Researcher: The target is Programmed cell death protein 5: MADEELEALRKQRMAELQAKHGDPSSDIAQQEAKQRESEMRNNILAQLLDQAARARLSNLALVKPEKAKAVENYLIQMGRFGQLGGKVTEQGLIEILEKVSQQTDKKTTVKFNRRKVLDSDEED

The starting binder is a nanobody: QVQLVESGGGLVQAGGSLRLSCAASGIDVDNNFMAWYRQDPGKQRALVARIVLTTGINYDDSVKGRFTISRDNAKNTVHLQMNSLKPEDTAVYYCNAISPFTAAEYWGQGTQVTVSS

How does it sit?

Modeller: Numbering each chain sequentially, binder F33, L53 and F101 lie against a helical surface that includes target Y74, M78, F81 and I96. Binder D30 and T54 make polar contacts with target K99 and E95, while binder N58 reaches the target loop around L84. All structures here are predicted, and each outcome reflects a computed interface score, with nothing measured.

Researcher: Take R50N+T102R. In the binder's CDR2, R50 rests on target F81 and hydrogen-bonds to its backbone; T102 in CDR3 has no steady partner.

Modeller: It ranks worse than the start. N50 only grazes target Q83, and R102 finds no lasting contact. Asparagine may be too short to cover F81, though the changes aren't separated.

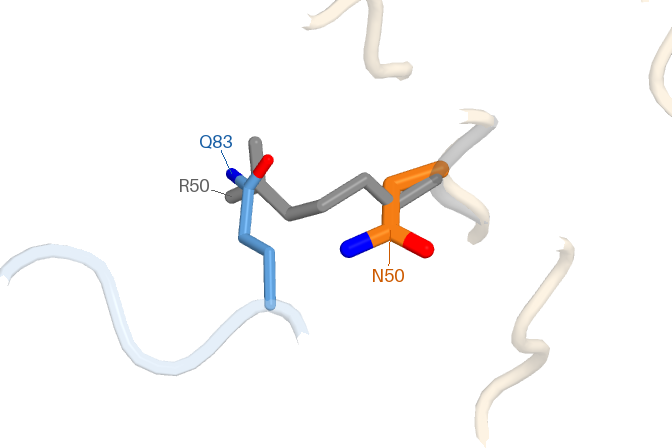
R50N near target Q83, with the old binder laid onto the new pose: old side chain gray, new one orange, target residues blue. Each close-up shows one of several predicted models, with close polar atoms joined by dashes; the text goes by what most predictions agree on, which may be fewer bonds.

Researcher: What about D30E+N58I? D30 in CDR1 forms a salt bridge and a backbone hydrogen bond with target K99. N58 in CDR2 touches target L84 and hydrogen-bonds to the G85 backbone.

Modeller: The pair is predicted to impair binding severely. No reliable pose emerges, so contacts can't explain why.

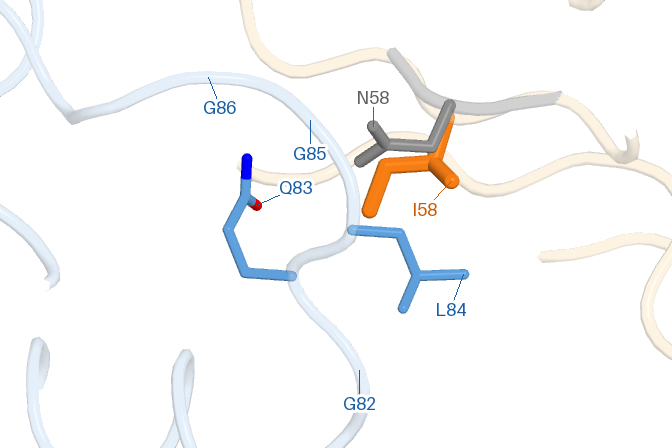
N58I laid onto the earlier pose, beside target Q83 through G86.

Researcher: And D30Q+N58V, at those same positions?

Modeller: Far inferior by the score, again without a trustworthy pose. Both pairs remove the amide that bonds to the target loop, a plausible cause, but both also alter D30.

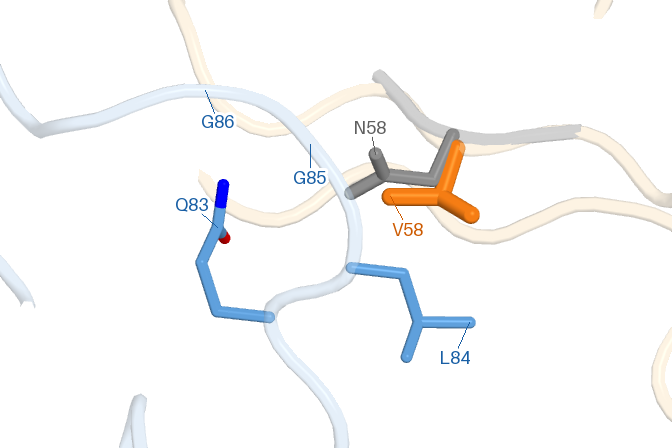
N58V laid onto the earlier pose, beside target Q83 through G86.

Researcher: G56L replaces a CDR2 glycine that has no steady target contact.

Modeller: This variant ranks better and becomes the best design so far. L56 lies against target L84 and G86, and binder T55 now meets target Q91. Leucine probably buries loop surface that glycine leaves uncovered.

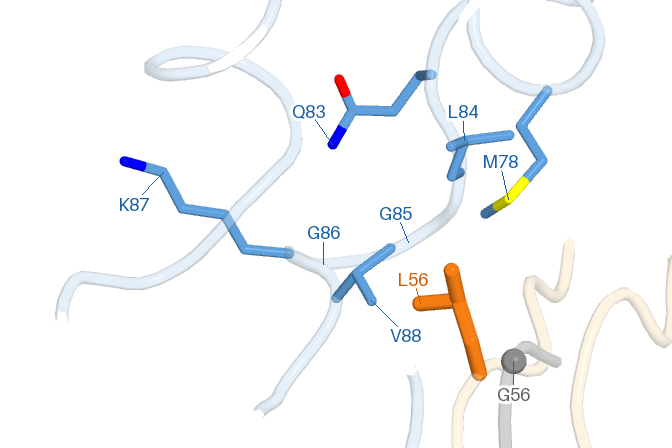
G56L beside target M78 and the loop from Q83 to V88.

Researcher: Keeping L56, what does P100S do? That CDR3 proline leans on target Y74.

Modeller: It is predicted to impair binding. Serine still touches Y74, but binder T55 loses target Q91. A small polar side chain may cover the ring less well, though the contacts don't settle it.

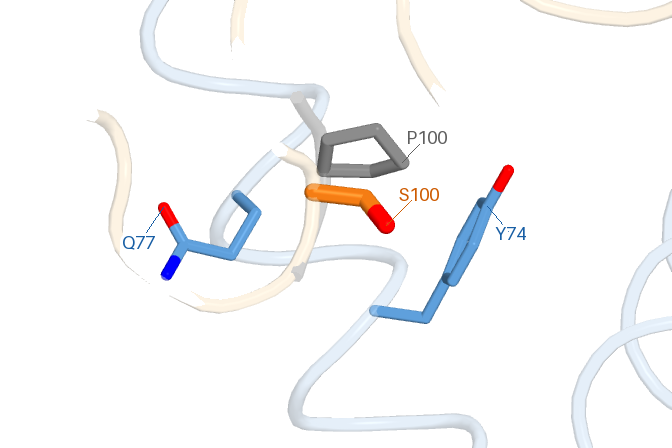
P100S near target Y74 and Q77.

Researcher: Consider F33W+I98V. F33 in CDR1 contacts target Y74, M78 and F81, and I98 in CDR3 contacts F81.

Modeller: The variant is superior by the score, so both changes join L56 in the best design so far. W33 keeps those partners, reaches target Q77 and hydrogen-bonds to Y74, while V98 stays on F81. Tryptophan's broader ring and its NH plausibly suit this aromatic patch, but neither change can be credited alone.

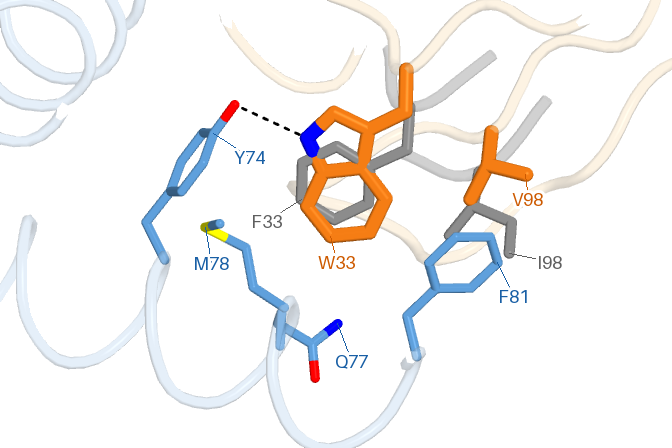
F33W+I98V against target Y74, Q77, M78 and F81.

Researcher: How does L53W+F101A fare? L53 in CDR2 now sits against target G92, E95 and I96, and F101 in CDR3 against Y74 and Q103.

Modeller: It ranks far worse, and the pose is too uncertain to read. Tryptophan might crowd the helix, or alanine might leave Y74 exposed.

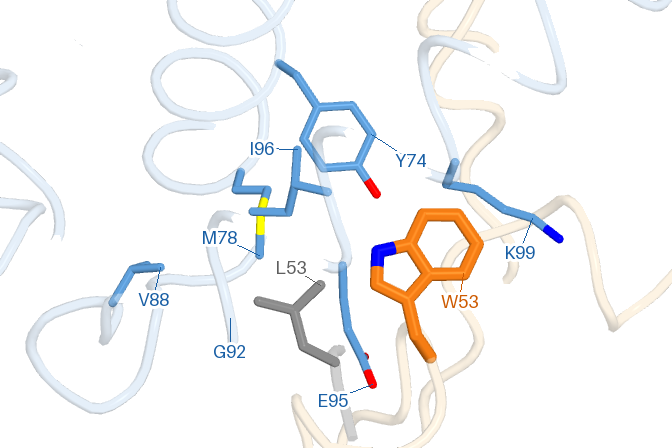
L53W near target M78, G92, E95 and I96.

Researcher: Then D28N+R50S? D28 in CDR1 has a salt bridge to target K106. R50 currently touches target F81 and hydrogen-bonds to Q83.

Modeller: By the score, it is inferior. N28 has no stable partner, S50 merely brushes Q83, and binder N58 loses contacts with the target loop. As with R50N, a shorter residue may fail to span this gap, but again a second change clouds the comparison.

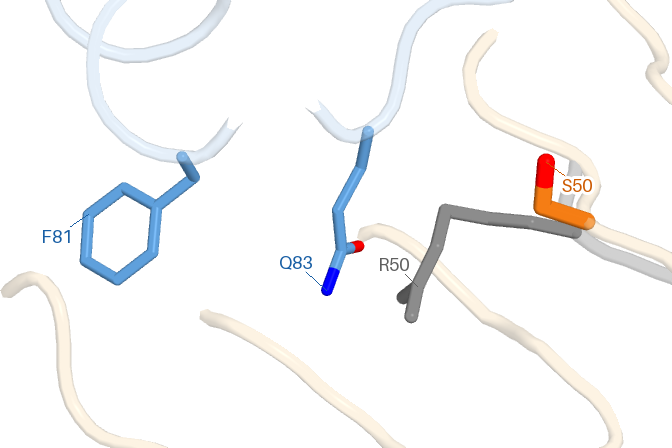
R50S near target F81 and Q83.

Researcher: What about F101L alone, replacing the ring that meets target Y74 and Q103?

Modeller: The ranking is about level, so the change isn't kept. L101 only skims target Q77 and Q103, and binder D28 loses its bridge to K106. Apparently neither that bridge nor the ring is essential.

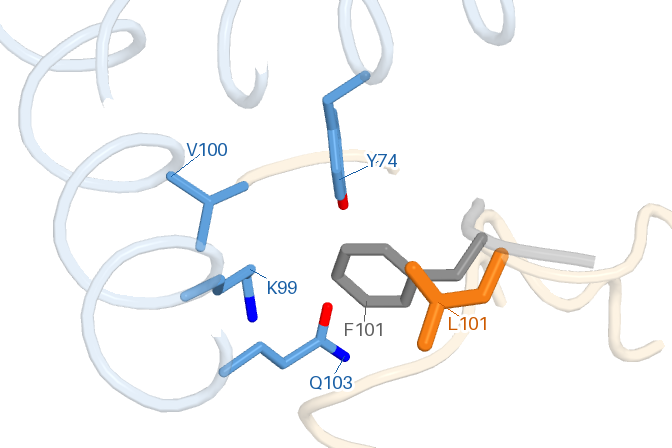
F101L near target Y74, K99, V100 and Q103.

Researcher: And L53A, at the leucine beside target G92, E95 and I96?

Modeller: That is predicted to impair binding greatly. Alanine retains only E95, and new hydrogen bonds from binder T55 to E95 don't compensate. Leucine's nonpolar bulk probably fills the space by G92 and I96, which a methyl group can't.

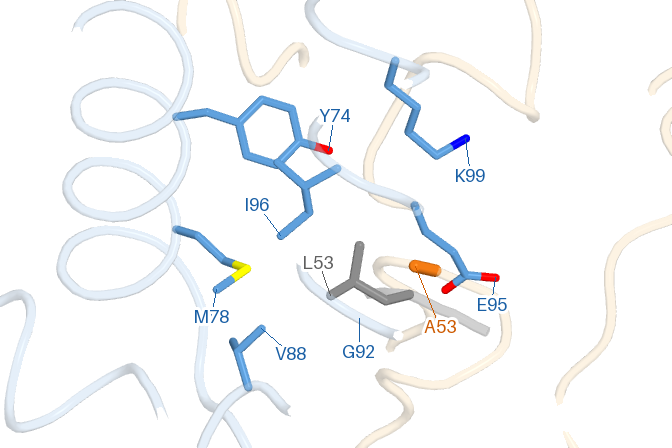
L53A near target M78, G92, E95 and I96.

Researcher: N31S changes a CDR1 residue in faint contact with target Q102 and K106.

Modeller: It scores about the same. Serine just brushes K106, so this position seems peripheral.

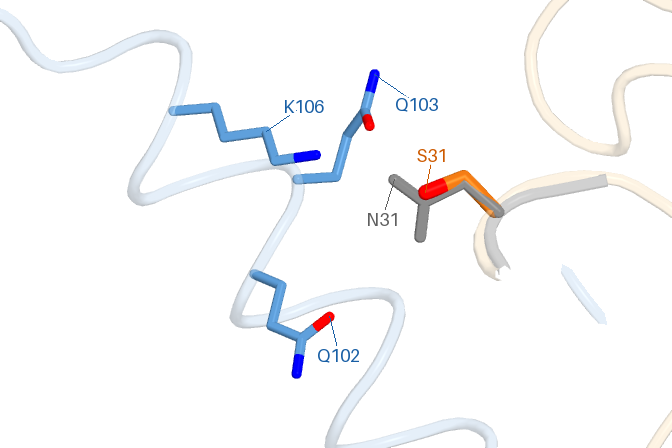
N31S near target Q102, Q103 and K106.

Researcher: Take L56F+F101E. L56 covers target L84 and G86, while F101 meets Y74 and Q103.

Modeller: The pair ranks far worse. F56 reaches toward target M78, V88, G92 and I96, while binder L53 loses G92 and binder R50 loses F81. E101 hardly reaches Q103. The larger ring may displace its neighbours, and glutamate may be a poor match for the surface around Y74.

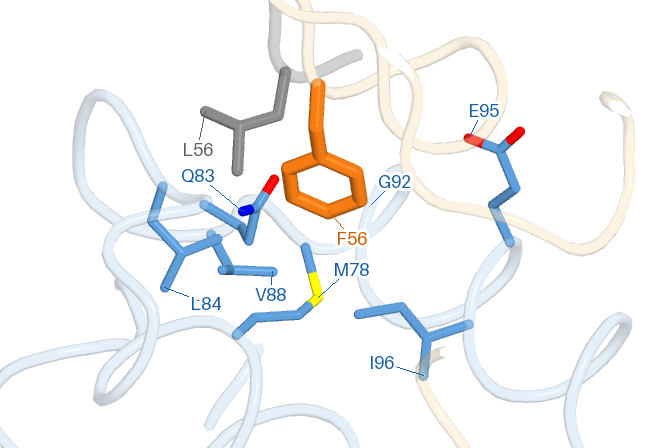
L56F near target M78, L84, V88, G92 and I96.

Researcher: What about N31T, at that asparagine near target Q102 and K106?

Modeller: Predicted binding is essentially unchanged. Threonine only grazes target K99, again suggesting that the position contributes little.

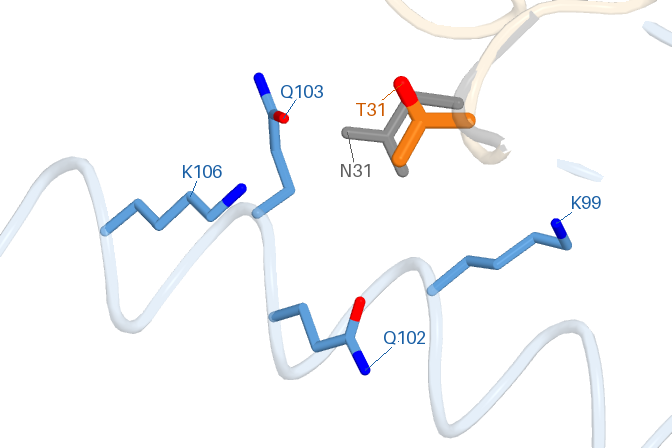
N31T near target K99, Q102, Q103 and K106.

Researcher: And I57L+F101L? I57 in CDR2 lightly touches target L84, and F101 has its Y74 and Q103 contacts.

Modeller: This one ranks roughly even. L57 skims target L84 and G85, and L101 skims Q77 and Q103. Framework R71 gains a salt bridge to target E95, without evident benefit. Both positions seem to tolerate a hydrophobic swap.

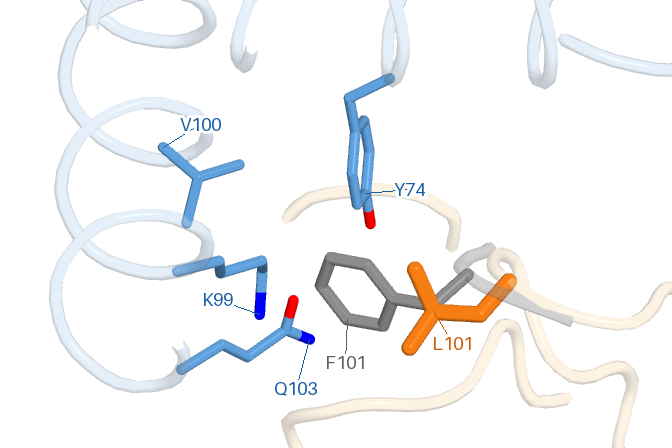
F101L near target Y74, K99, V100 and Q103.

Researcher: What does L56F do by itself, in place of the leucine on target L84 and G86?

Modeller: It is inferior by the score, though less so than with F101E, which suggests the glutamate adds a cost. F56 spreads across target M78, Q83 and G86 through V88, but binder R50 loses F81 and binder N58 loses its hydrogen bond to the Q83 backbone. The ring likely gains surface at its neighbours' expense.

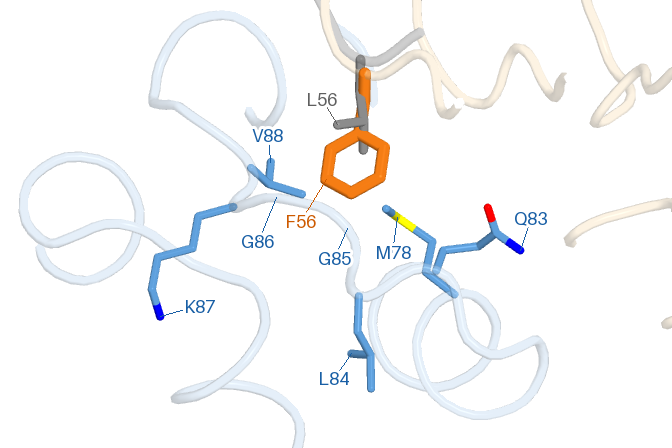
L56F beside target M78 and the loop from Q83 to V88.

Researcher: How about D30W+P100D? D30 pairs with target K99, and P100 rests on target Y74.

Modeller: The score hardly moves, so neither change is kept. W30 lies along target E95 and K99, keeping the backbone hydrogen bond. D100 touches Y74, hydrogen-bonds to it and to Q77, and forms a salt bridge with K99. It may take over D30's role, with its added bonds offsetting the loss of proline.

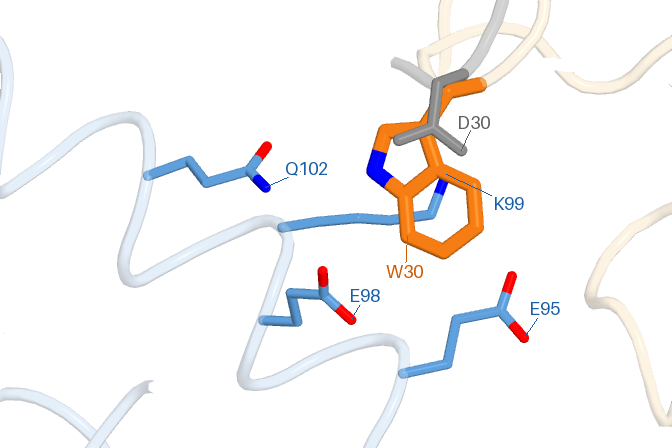
D30W near target E95, E98, K99 and Q102.

Researcher: Which design comes out best overall?

Modeller: F33W+G56L+I98V, which ranks far better than the start, with a moderately confident predicted interface: QVQLVESGGGLVQAGGSLRLSCAASGIDVDNNWMAWYRQDPGKQRALVARIVLTTLINYDDSVKGRFTISRDNAKNTVHLQMNSLKPEDTAVYYCNAVSPFTAAEYWGQGTQVTVSS

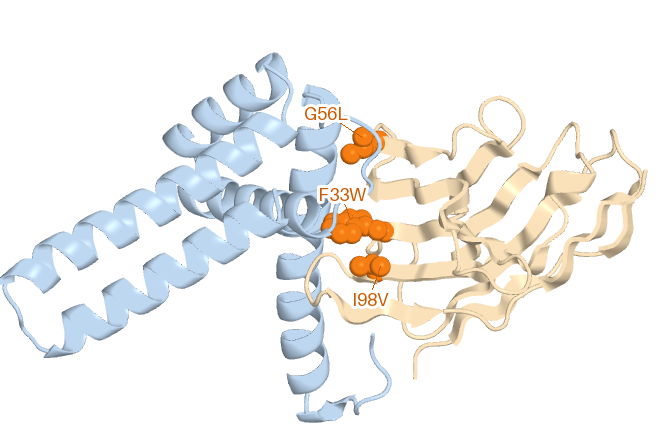
The whole final complex, with the target pale blue, the binder pale orange and side chains that differ from the start as orange spheres.

Researcher: So what does this target want from a binder?

Modeller: The predictions favor well-fitted hydrophobic side chains with polar contacts around them. The clearest cases are leucine at binder 53, against target G92 and I96, and leucine at 56, against the L84 loop. W33 with V98 suits the patch around target Y74, M78 and F81, and proline beats serine at 100.

They also favor keeping binder R50 and N58 by target F81 and the loop, though the evidence comes from paired changes. Binder T54 bonds to target E95 in the best design, but is never varied. An acidic partner for target K99 may help, from either 30 or 100. Binder positions 31, 57 and 101 tolerate conservative swaps.

The predictions argue against alanine at 53, phenylalanine at 56 and probably glutamate at 101. Extra contacts are not expected to strengthen binding when they unseat neighbouring ones.